# Tuning an antibody Fv against NlpD

The target is the murein hydrolase activator NlpD from Mycobacteroides franklinii, and the sequence used may be a single domain of it. The binding site is made mostly of strands, with loops alongside them.

Target sequence: MGVRIENAVGTPVLAAADGLITRAGTLASNDTVVAIQHPDGVVTQYWHVDTWVVSPSQPVKAGEQIATFGENRHADGLYFQVSRDGKPTDARAWLASHGAQLGLLEF

Starting antibody Fv: VH: QVQLVESGAEVKKPGSSVKVSCKASGGNLKRSIISWVRQAPGRGLEWMGRFNFFLGTANYAQNFPGRVTITADKSTSTVYMELRSLTSDDTAVYYCARHNEYDALDVWGQGTMVTVSS VL: AIRMTQSPSTLSASVGDRVTITCRASQTINEFLAWYQQKPGKAPKLLIYDAVNLESGVPSRFSGSGSGTEFTLTISSLQPDDFATYYCQQGGVSVLTTFGQGTRLEIK

Computed backbone of the complex, before any changes:
């Protein structure tokens, strides 16, 4: 299950860990998503971002800006999801192990 | 335009292994993800696993426990799939395919027929 | 792993018919579904990505719909070139990919 993260509009959304961007764009639903594959079978997804500043196939490092927090139609901020080896993973626990480096924390 | 060219057809005995290669032409695979997908005669598509060239890592389907190894040679833009402990149920066409930016498979190799004679 | 179930397994239809094929996921996959066409002896060909987007060069008689767990491929007016097997595929939720079992569209 994912976690909702709130922050001021325009605040940078940072990559949670080193990886490769596998998706960055808008779906037909007008939802936006950035997705990153990581070395340990982990995929992180950053839903409801505003301006994304990365492209598919772009390498990223932990803490690198990938998007911005936006005024989205859900008014509930960024929705963050994690999977490991194809299984949904507790996003809150996963972020806690990476939180010191990120602007994604709920604060 | 990137094209994926696979190695030639193979005939194998039960209990042996097969290693199929898939090489990019007209481009490189440095930041690409390549899947292996097989299809037994008259049957559906079965995903086997994939290789991420940038990360240097592979991920595998759960229904081939311990039998599949996917490796790559970045310098030649070639990915390999090795399937061990072959049985007649492994007779199939083996495809490599590249993931696009929507995680769909937009470029496919021509397929490699592997026949396991009983 | 996410299971993908297509229905029907086989569909008989005539040129000019409207054809609908469904794909059901065992859990939500958002819009991350692709559709493929495959003819005998050939590799699959991508038709639709992200549930609703037509791949370049695919005729406009093909359309996709759905999100979450239920998805549909529609051919509005069947042409002779459309008799083939169709597969749905989920990917992008994780590092794993899953295909549906396929739907064979036959002339009759």
């Amino acid at each position: 299950m994912g976690v909702r993260i709130e922050n001021a509009v325009g605040t940078p959304v940072l990559a949670a860990a080193d990886g490769l961007i596998t998706r960055a764009g808008t779906l037909a639903s007008n939802d936006t998503v950035v997705a990153i594959q990581h070395p340990d079978g982990v995929v992180t997804q950053y839903w409801h971002v505003d301006t994304w500043v990365v492209s598919p196939s772009q390498p990223v490092k932990a803490g690198e800006q990938i998007a911005t927090f936006g005024e989205n139609r859900h008014a509930d901020g960024l929705y963050f999801q994690v999977s490991r080896d194809g299984k949904p993973t507790d996003a809150r626990a996963w972020l806690a192990s990476h939180g010191a480096q990120l602007g994604l924390l709920e604060f | 335009q990137v094209q994926l060219v696979e190695s030639g057809a193979e005939v194998k005995k039960p209990g042996s292994s097969v290693k199929v290669s898939c090489k990019a032409s007209g481009g490189n695979l440095k930041r690409s993800i390549i899947s292996w997908v097989r299809q037994a005669p008259g049957r559906g598509l079965e995903w086997m696993g994939r290789f991420n060239f940038f990360l240097g890592t592979a991920n595998y389907a759960q229904n081939f426990p311990g039998r599949v190894t996917i490796t790559a040679d970045k310098s030649t833009s070639t990915v390999y799939m090795e399937l061990r402990s072959l049985t007649s149920d492994d007779t199939a066409v083996y495809y490599c395919a590249r993931h696009n930016e929507y995680d769909a498979l937009d470029v496919w190799g021509q397929g490699t027929m592997v026949t396991v004679s009983s | 792993a996410i299971r993908m179930t297509q229905s029907p397994s086989t569909l008989s239809a005539s040129v000019g018919d409207r054809v609908t094929i469904t794909c059901r996921a065992s859990q939500t996959i958002n819009e991350f579904l692709a559709w493929y066409q495959q003819k005998p002896g050939k590799a699959p060909k991508l038709l639709i990505y992200d549930a609703v987007n037509l791949e370049s060069g695919v005729p406009s008689r093909f359309s996709g719909s759905g999100s979450g767990t239920e998805f549909t491929l529609t051919i509005s007016s069947l042409q002779p070139d459309d008799f083939a097997t169709y597969y749905c595929q989920q990917g992008g939720v994780s590092v794993l990919t899953t295909f549906g079992q396929g739907t064979r569209l036959e002339i009759k």

Nothing here comes from measurement: every structure and outcome is a prediction. Antibody residues carry the label VH or VL, and all others belong to the target. Numbering runs sequentially along each chain and follows no antibody scheme.

At the start, VH lies over a largely nonpolar patch around Leu20, Pro39 and Pro59, and hydrogen-bonds to Gln37. VL meets Leu27, Trp47 and the loop at Asp85 and Gly86. Both chains reach Arg23, which forms a salt bridge with VL Asp50. Each trial mutates the working design, the best so far, and is compared with it.

## Trial 1: VH Y102W and VL N30D

VH Tyr102, in CDR-H3, makes a backbone hydrogen bond with Arg23, while VL Asn30, in CDR-L1, rests against Trp47. The mutations enlarge the first and give the second a negative charge.

The variant is far inferior by the score, and no reliable bound structure emerges. Tryptophan may be too bulky, or aspartate poorly suited to an aromatic neighbour, but the two effects cannot be separated. The starting Fv remains the working design.

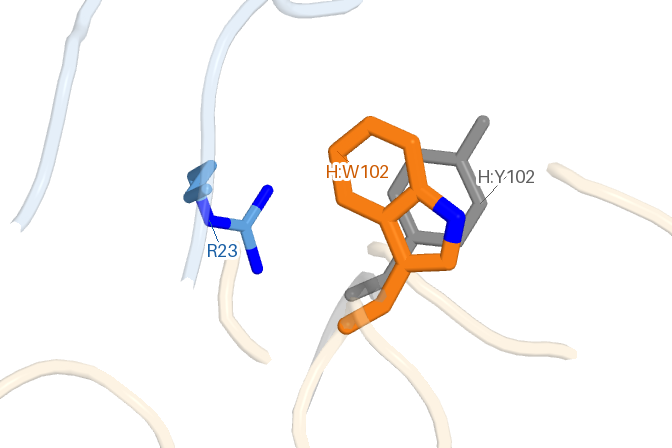
VH Y102W near target Arg23, with the old side chain in gray, the new one in orange and the target in blue. These views use one predicted model apiece and draw its polar contacts as dashes; the text counts only contacts that most of the models share.

## Trial 2: VH N52Q and VH L55F

Both mutations fall in CDR-H2. VH Asn52 hydrogen-bonds to Gln37, and VH Leu55 lies against Gly19, Gln37, His38 and Pro39.

Together they are predicted to strengthen binding, and both enter the working design. VH Gln52 gives up the hydrogen bond and only grazes Leu20 and Gln37, while VH Phe55 meets the same residues as the leucine. The contacts alone do not explain the gain. A flat ring may cover this glycine and proline surface more fully, though neither mutation is tested separately.

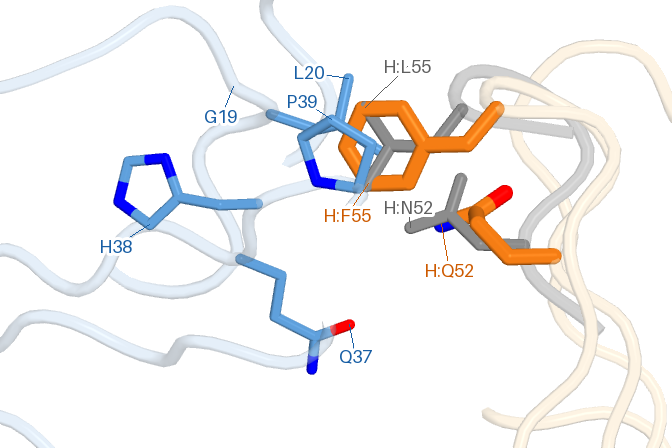
VH L55F and N52Q beside target Gly19, Leu20, Gln37, His38 and Pro39.

## Trial 3: VL L96V

VL Leu96, in CDR-L3, touches Asp85 and Gly86. Valine is also hydrophobic but one carbon shorter.

The score is essentially unchanged, so the leucine stays. VL Val96 still reaches Gly86 but no longer Asp85, which suggests that the lost contact contributes little.

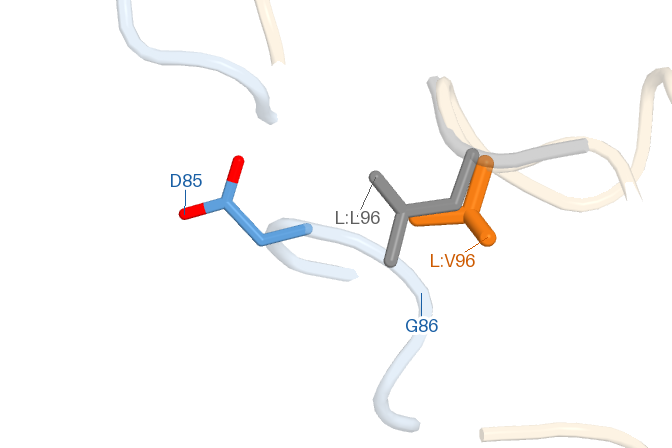
VL L96V next to target Asp85 and Gly86.

## Trial 4: VL S94N

VL Ser94 also sits against Gly86. Asparagine offers a longer polar side chain.

Predicted binding stays about the same, and the mutation is not kept. VL Asn94 holds the Gly86 contact and adds a hydrogen bond to its backbone, and VL Val95 picks up Asp85. However, VL Val93 loses a backbone hydrogen bond with Ser83, so gains and losses may cancel.

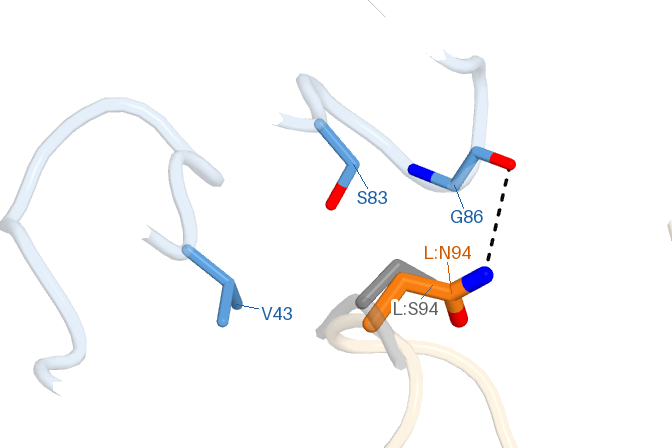
VL S94N with target Val43, Ser83 and Gly86.

## Trial 5: VL S94K

The same serine, touching Gly86, now becomes a long, positively charged lysine.

This is predicted to weaken binding, and VL Ser94 is retained. The lysine touches Gly86 but forms no salt bridge with Asp85. VL Val93 again loses its bond with Ser83, this time settling against Arg23, Ala35 and Gln45. Because asparagine loses that bond without penalty, the likelier explanation is that lysine disturbs the loop and offers no replacement hydrogen bond.

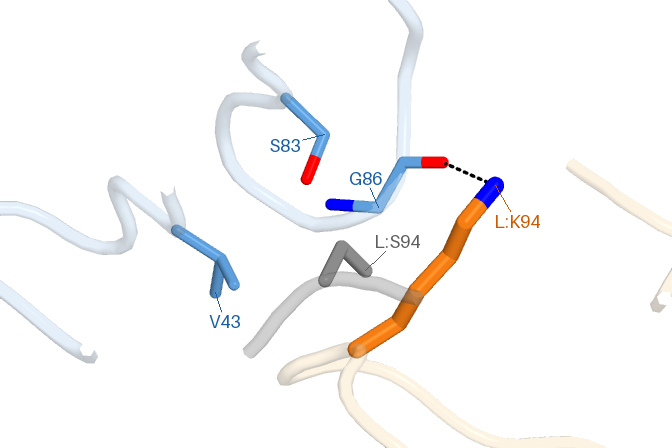
VL S94K with target Val43, Ser83 and Gly86.

## Trial 6: VH R50T and VH F54H

In CDR-H2, VH Arg50 hydrogen-bonds to Gln37 and VH Phe54 packs against Leu20 and Pro59. The mutations shorten the first and give the second a smaller, polar ring.

By the score, the pair is greatly inferior, and it is dropped. The model cannot place the antibody with confidence. Threonine probably cannot reach Gln37, and histidine may be a poor match for nonpolar neighbours; either or both could be responsible.

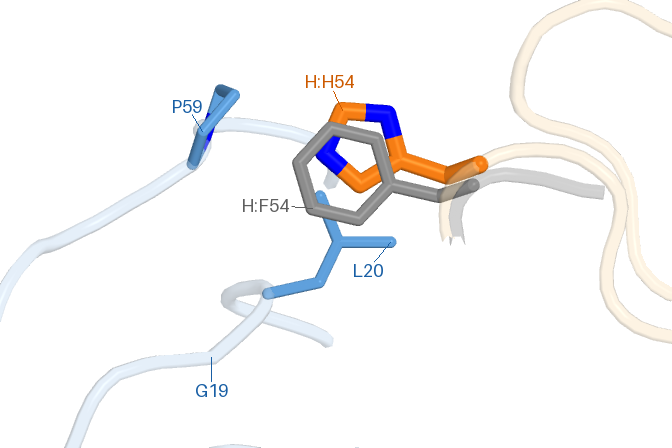
VH F54H, laid onto the earlier design's pose, near target Gly19, Leu20 and Pro59.

## Trial 7: VH R31Y

VH Arg31, in CDR-H1, lies against Ser57 and Pro59 and, in the working design, hydrogen-bonds to the Ser57 backbone. Tyrosine replaces its flexible, charged side chain with an aromatic one.

The mutation proves superior by the score and joins the working design. VH Tyr31 gives up the hydrogen bond, keeps the packing on Ser57 and Pro59, and extends to Leu20. Covering the leucine and proline with a broad ring appears to be worth more than the polar contact.

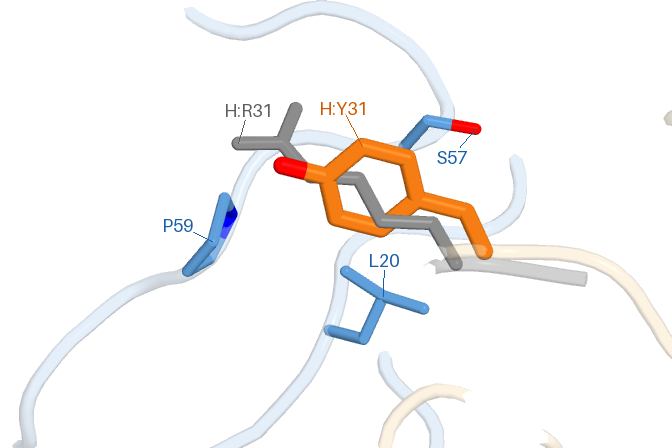
VH R31Y against target Leu20, Ser57 and Pro59.

## Trial 8: VL I29V and VL V93N

VL Ile29, in CDR-L1, has no persistent contact with the target. VL Val93, in CDR-L3, makes a backbone hydrogen bond with Ser83.

The combination is predicted to strengthen binding, so both mutations are carried forward. VL Asn93 keeps the Ser83 bond and adds one to Gln45, while VL Val29 stays out of contact. Elsewhere, VH Phe55 gains Leu20 and VL Val95 gains Asp85, but VL Gly92 loses its backbone bond with Gln45 and VH Glu101 loosens from Pro56. An amide, unlike valine, can pair with glutamine, which is a plausible source of the gain. An indirect effect of VL Val29 cannot be excluded.

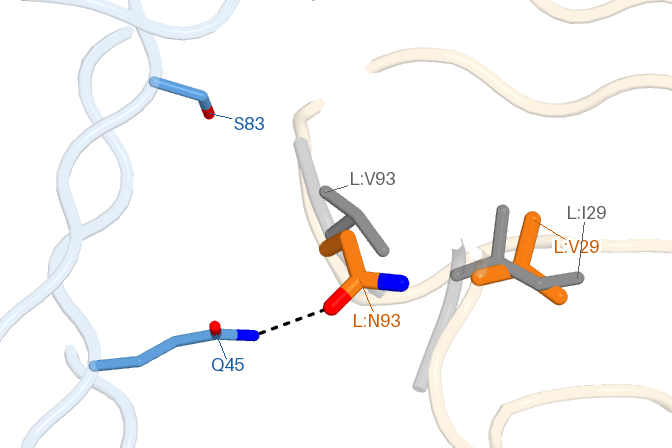
VL V93N and I29V, shown with target Gln45 and Ser83.

## Trial 9: VH Y31L

VH Tyr31 spans Leu20, Ser57 and Pro59. Leucine offers a hydrophobic side chain without the ring.

Binding is predicted to weaken, and the tyrosine stays. VH Leu31 touches only Ser57, and VH Phe55 also loses Leu20. Hydrophobicity alone seems insufficient without the reach to cover the patch.

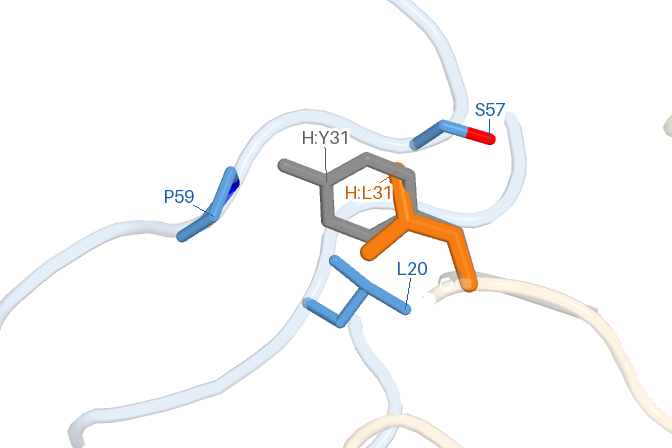
VH Y31L near target Leu20, Ser57 and Pro59.

## Trial 10: VL E31Y and VL N93S

VL Glu31, in CDR-L1, packs against Leu27 and hydrogen-bonds to Ser29, although it sits near the like charge of the target's Asp31. VL Asn93 bonds with Gln45 and, through the backbone, Ser83.

The result is far inferior by the score, with no trustworthy binding geometry, and neither mutation is kept. Any relief from charge repulsion seems to be outweighed. Tyrosine may crowd the Ser29 loop, or serine may fall short of Gln45, but the trial cannot say which.

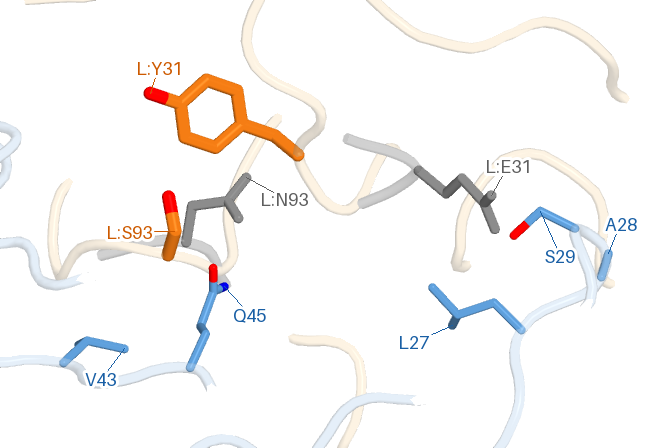
VL E31Y and N93S, laid onto the earlier design's pose, with target Leu27, Ala28, Ser29, Val43 and Gln45.

## Trial 11: VH F54M and VH E101S

VH Phe54 covers Leu20 and Pro59, whereas VH Glu101, in CDR-H3, only brushes Thr22, Arg23 and Pro56.

These mutations are predicted to weaken binding greatly and are discarded. VH Met54 still touches Leu20 and Pro59, VH Ser101 rests on Pro56, and VH Phe55 loses Leu20. Such modest contact changes do not account for so large a drop. Flexible methionine may pack less well than a ring, or the negative charge near Arg23 may matter.

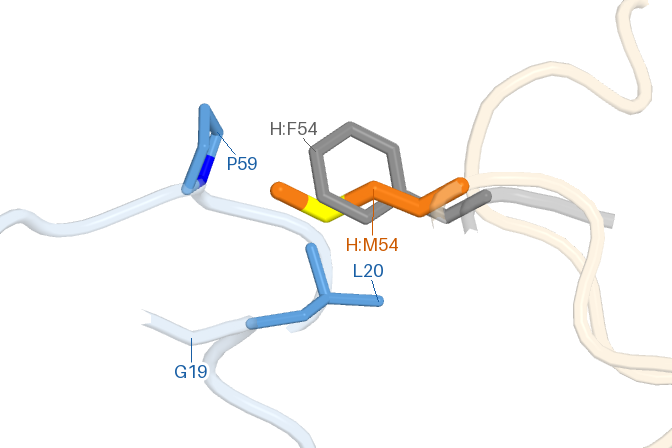
VH F54M beside target Gly19, Leu20 and Pro59.

## Trial 12: VH Y31H

Histidine puts a smaller, more polar ring where VH Tyr31 meets Leu20, Ser57 and Pro59.

The variant is inferior by the score, leaving the working design as it is. VH His31 hydrogen-bonds to the Ser57 backbone and touches Pro59 but misses Leu20. As with arginine, that bond apparently cannot make up for covering less of the patch.

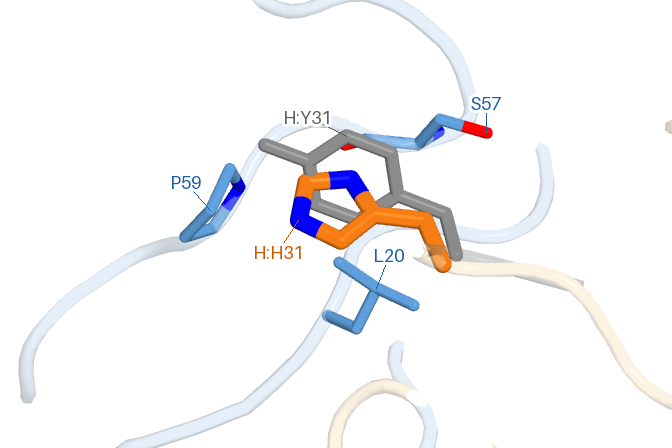
VH Y31H near target Leu20, Ser57 and Pro59.

## Trial 13: VH F54Y

This mutation adds a hydroxyl to VH Phe54, whose ring packs against Leu20 and Pro59.

It makes no appreciable difference to the score, and phenylalanine is retained. VH Tyr54 has the same contacts and no new hydrogen bond, so the shared ring probably does the work.

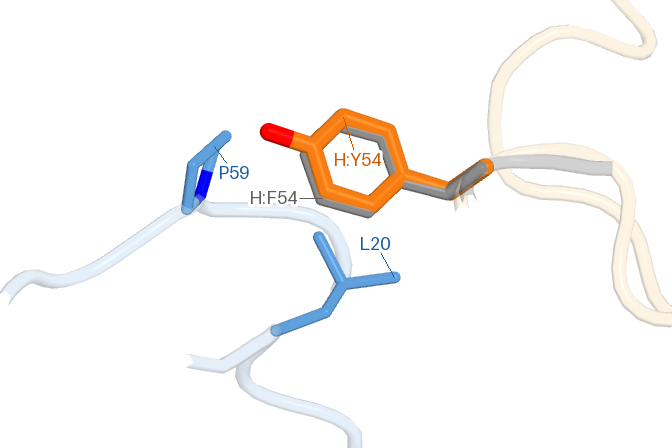
VH F54Y against target Leu20 and Pro59.

## Trial 14: VH Y31K and VH E101P

Lysine replaces VH Tyr31 over Leu20, Ser57 and Pro59. Proline replaces VH Glu101, which lightly touches Thr22, Arg23 and Pro56.

A large weakening of binding is predicted, and both mutations are set aside. VH Lys31 resembles the original arginine, bonding to the Ser57 backbone and packing on Ser57 and Pro59 without reaching Leu20. VH Pro101 touches Pro56, while VL Glu31 gains a bond to the Ala28 backbone and is no longer close to the target's Asp31. Losing the tyrosine probably contributes, and proline may add a cost by removing a charge or constraining CDR-H3.

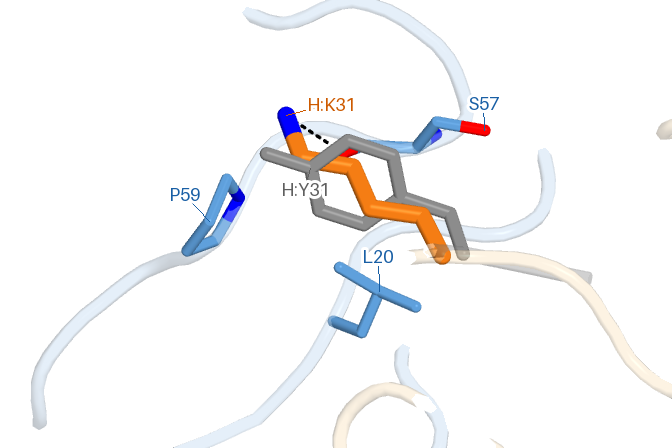
VH Y31K near target Leu20, Ser57 and Pro59.

## Trial 15: VH E101D

Aspartate shortens VH Glu101, in loose contact with Thr22, Arg23 and Pro56, while preserving its charge.

Predicted binding hardly changes, so the glutamate stays. VH Asp101 packs on Pro56, and VL Glu31 gains a bond to the Ala28 backbone. Serine and proline touch Pro56 too, so that contact seems to decide little. A preference for an acid would fit all three variants, but the other two carry second mutations, leaving the idea unproven.

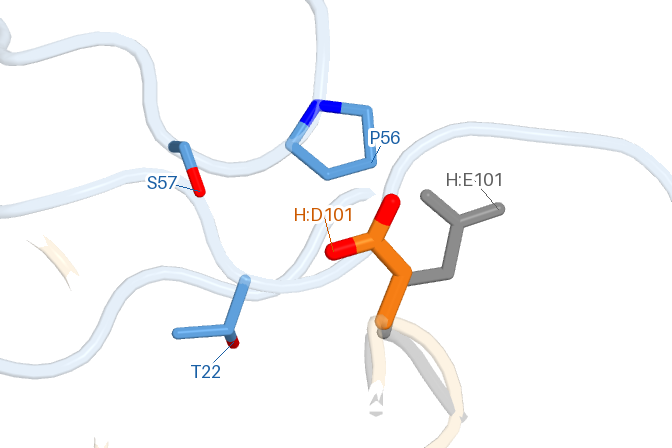
VH E101D with target Thr22, Pro56 and Ser57.

## Trial 16: VH F55I and VL F32I

VH Phe55 covers Gly19, Leu20, Gln37, His38 and Pro39. VL Phe32, in CDR-L1, packs against Arg23, Leu27 and Trp47. Each becomes a smaller, branched isoleucine.

The score rates this variant far inferior, and no dependable complex is modelled. Both phenylalanines stay. Removing two rings probably thins the packing on both chains, although their separate contributions are unknown.

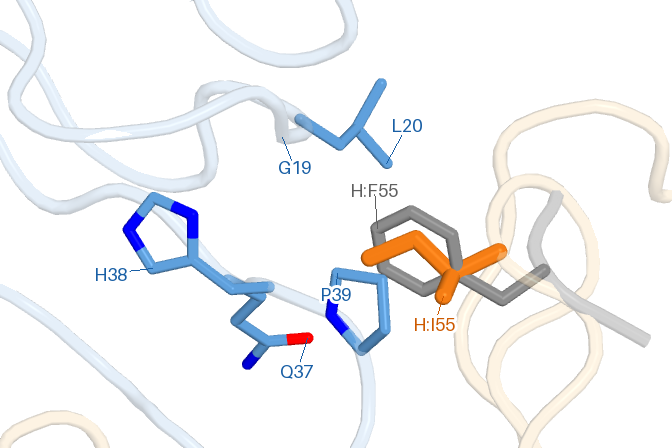
VH F55I beside target Gly19, Leu20, Gln37, His38 and Pro39.

## The final design

The best design is the one from trial 8, carrying VH R31Y, N52Q and L55F with VL I29V and V93N. It is far superior to the starting Fv by the score, and its interface is predicted with confidence.

Final sequence: VH: QVQLVESGAEVKKPGSSVKVSCKASGGNLKYSIISWVRQAPGRGLEWMGRFQFFFGTANYAQNFPGRVTITADKSTSTVYMELRSLTSDDTAVYYCARHNEYDALDVWGQGTMVTVSS VL: AIRMTQSPSTLSASVGDRVTITCRASQTVNEFLAWYQQKPGKAPKLLIYDAVNLESGVPSRFSGSGSGTEFTLTISSLQPDDFATYYCQQGGNSVLTTFGQGTRLEIK

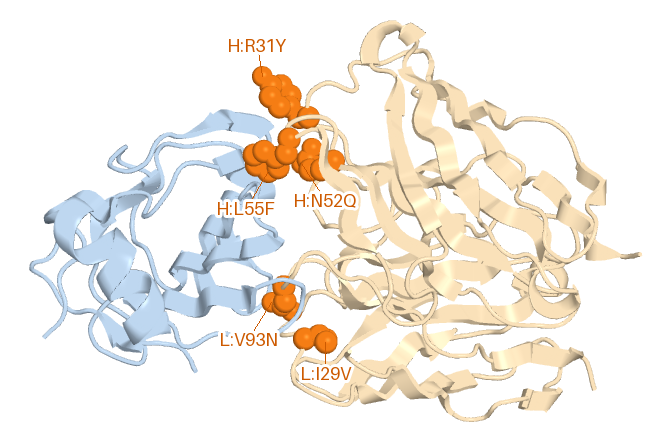
The final complex, with the target in pale blue, the antibody in pale orange and the side chains that differ from the start as orange spheres.

## What this target wants from a binder

The predictions favor broad aromatic side chains over the patch formed by Leu20, Pro39 and Pro59. The clearest case is tyrosine at VH 31, which outperforms arginine, leucine and histidine in single substitutions. VH 54 accepts phenylalanine or tyrosine, and the best design has phenylalanine at VH 55. Another ring, VL Phe32, covers Arg23, Leu27 and Trp47.

Around this packing, the favored design keeps polar partners: VH Arg50 for Gln37, VL Asp50 and the VH Tyr102 backbone for Arg23, VL Glu31 for Ser29, and VL Asn93 for Gln45 and Ser83. None of these is tested alone, so their individual importance is less certain.

Conservative changes are tolerated without gain: serine or asparagine at VL 94, leucine or valine at VL 96, and either acid at VH 101. The predictions argue against lysine at VL 94, against giving up nonpolar coverage at VH 31 for a hydrogen bond to Ser57, and, more tentatively, against replacing the other interface rings with smaller or more flexible side chains.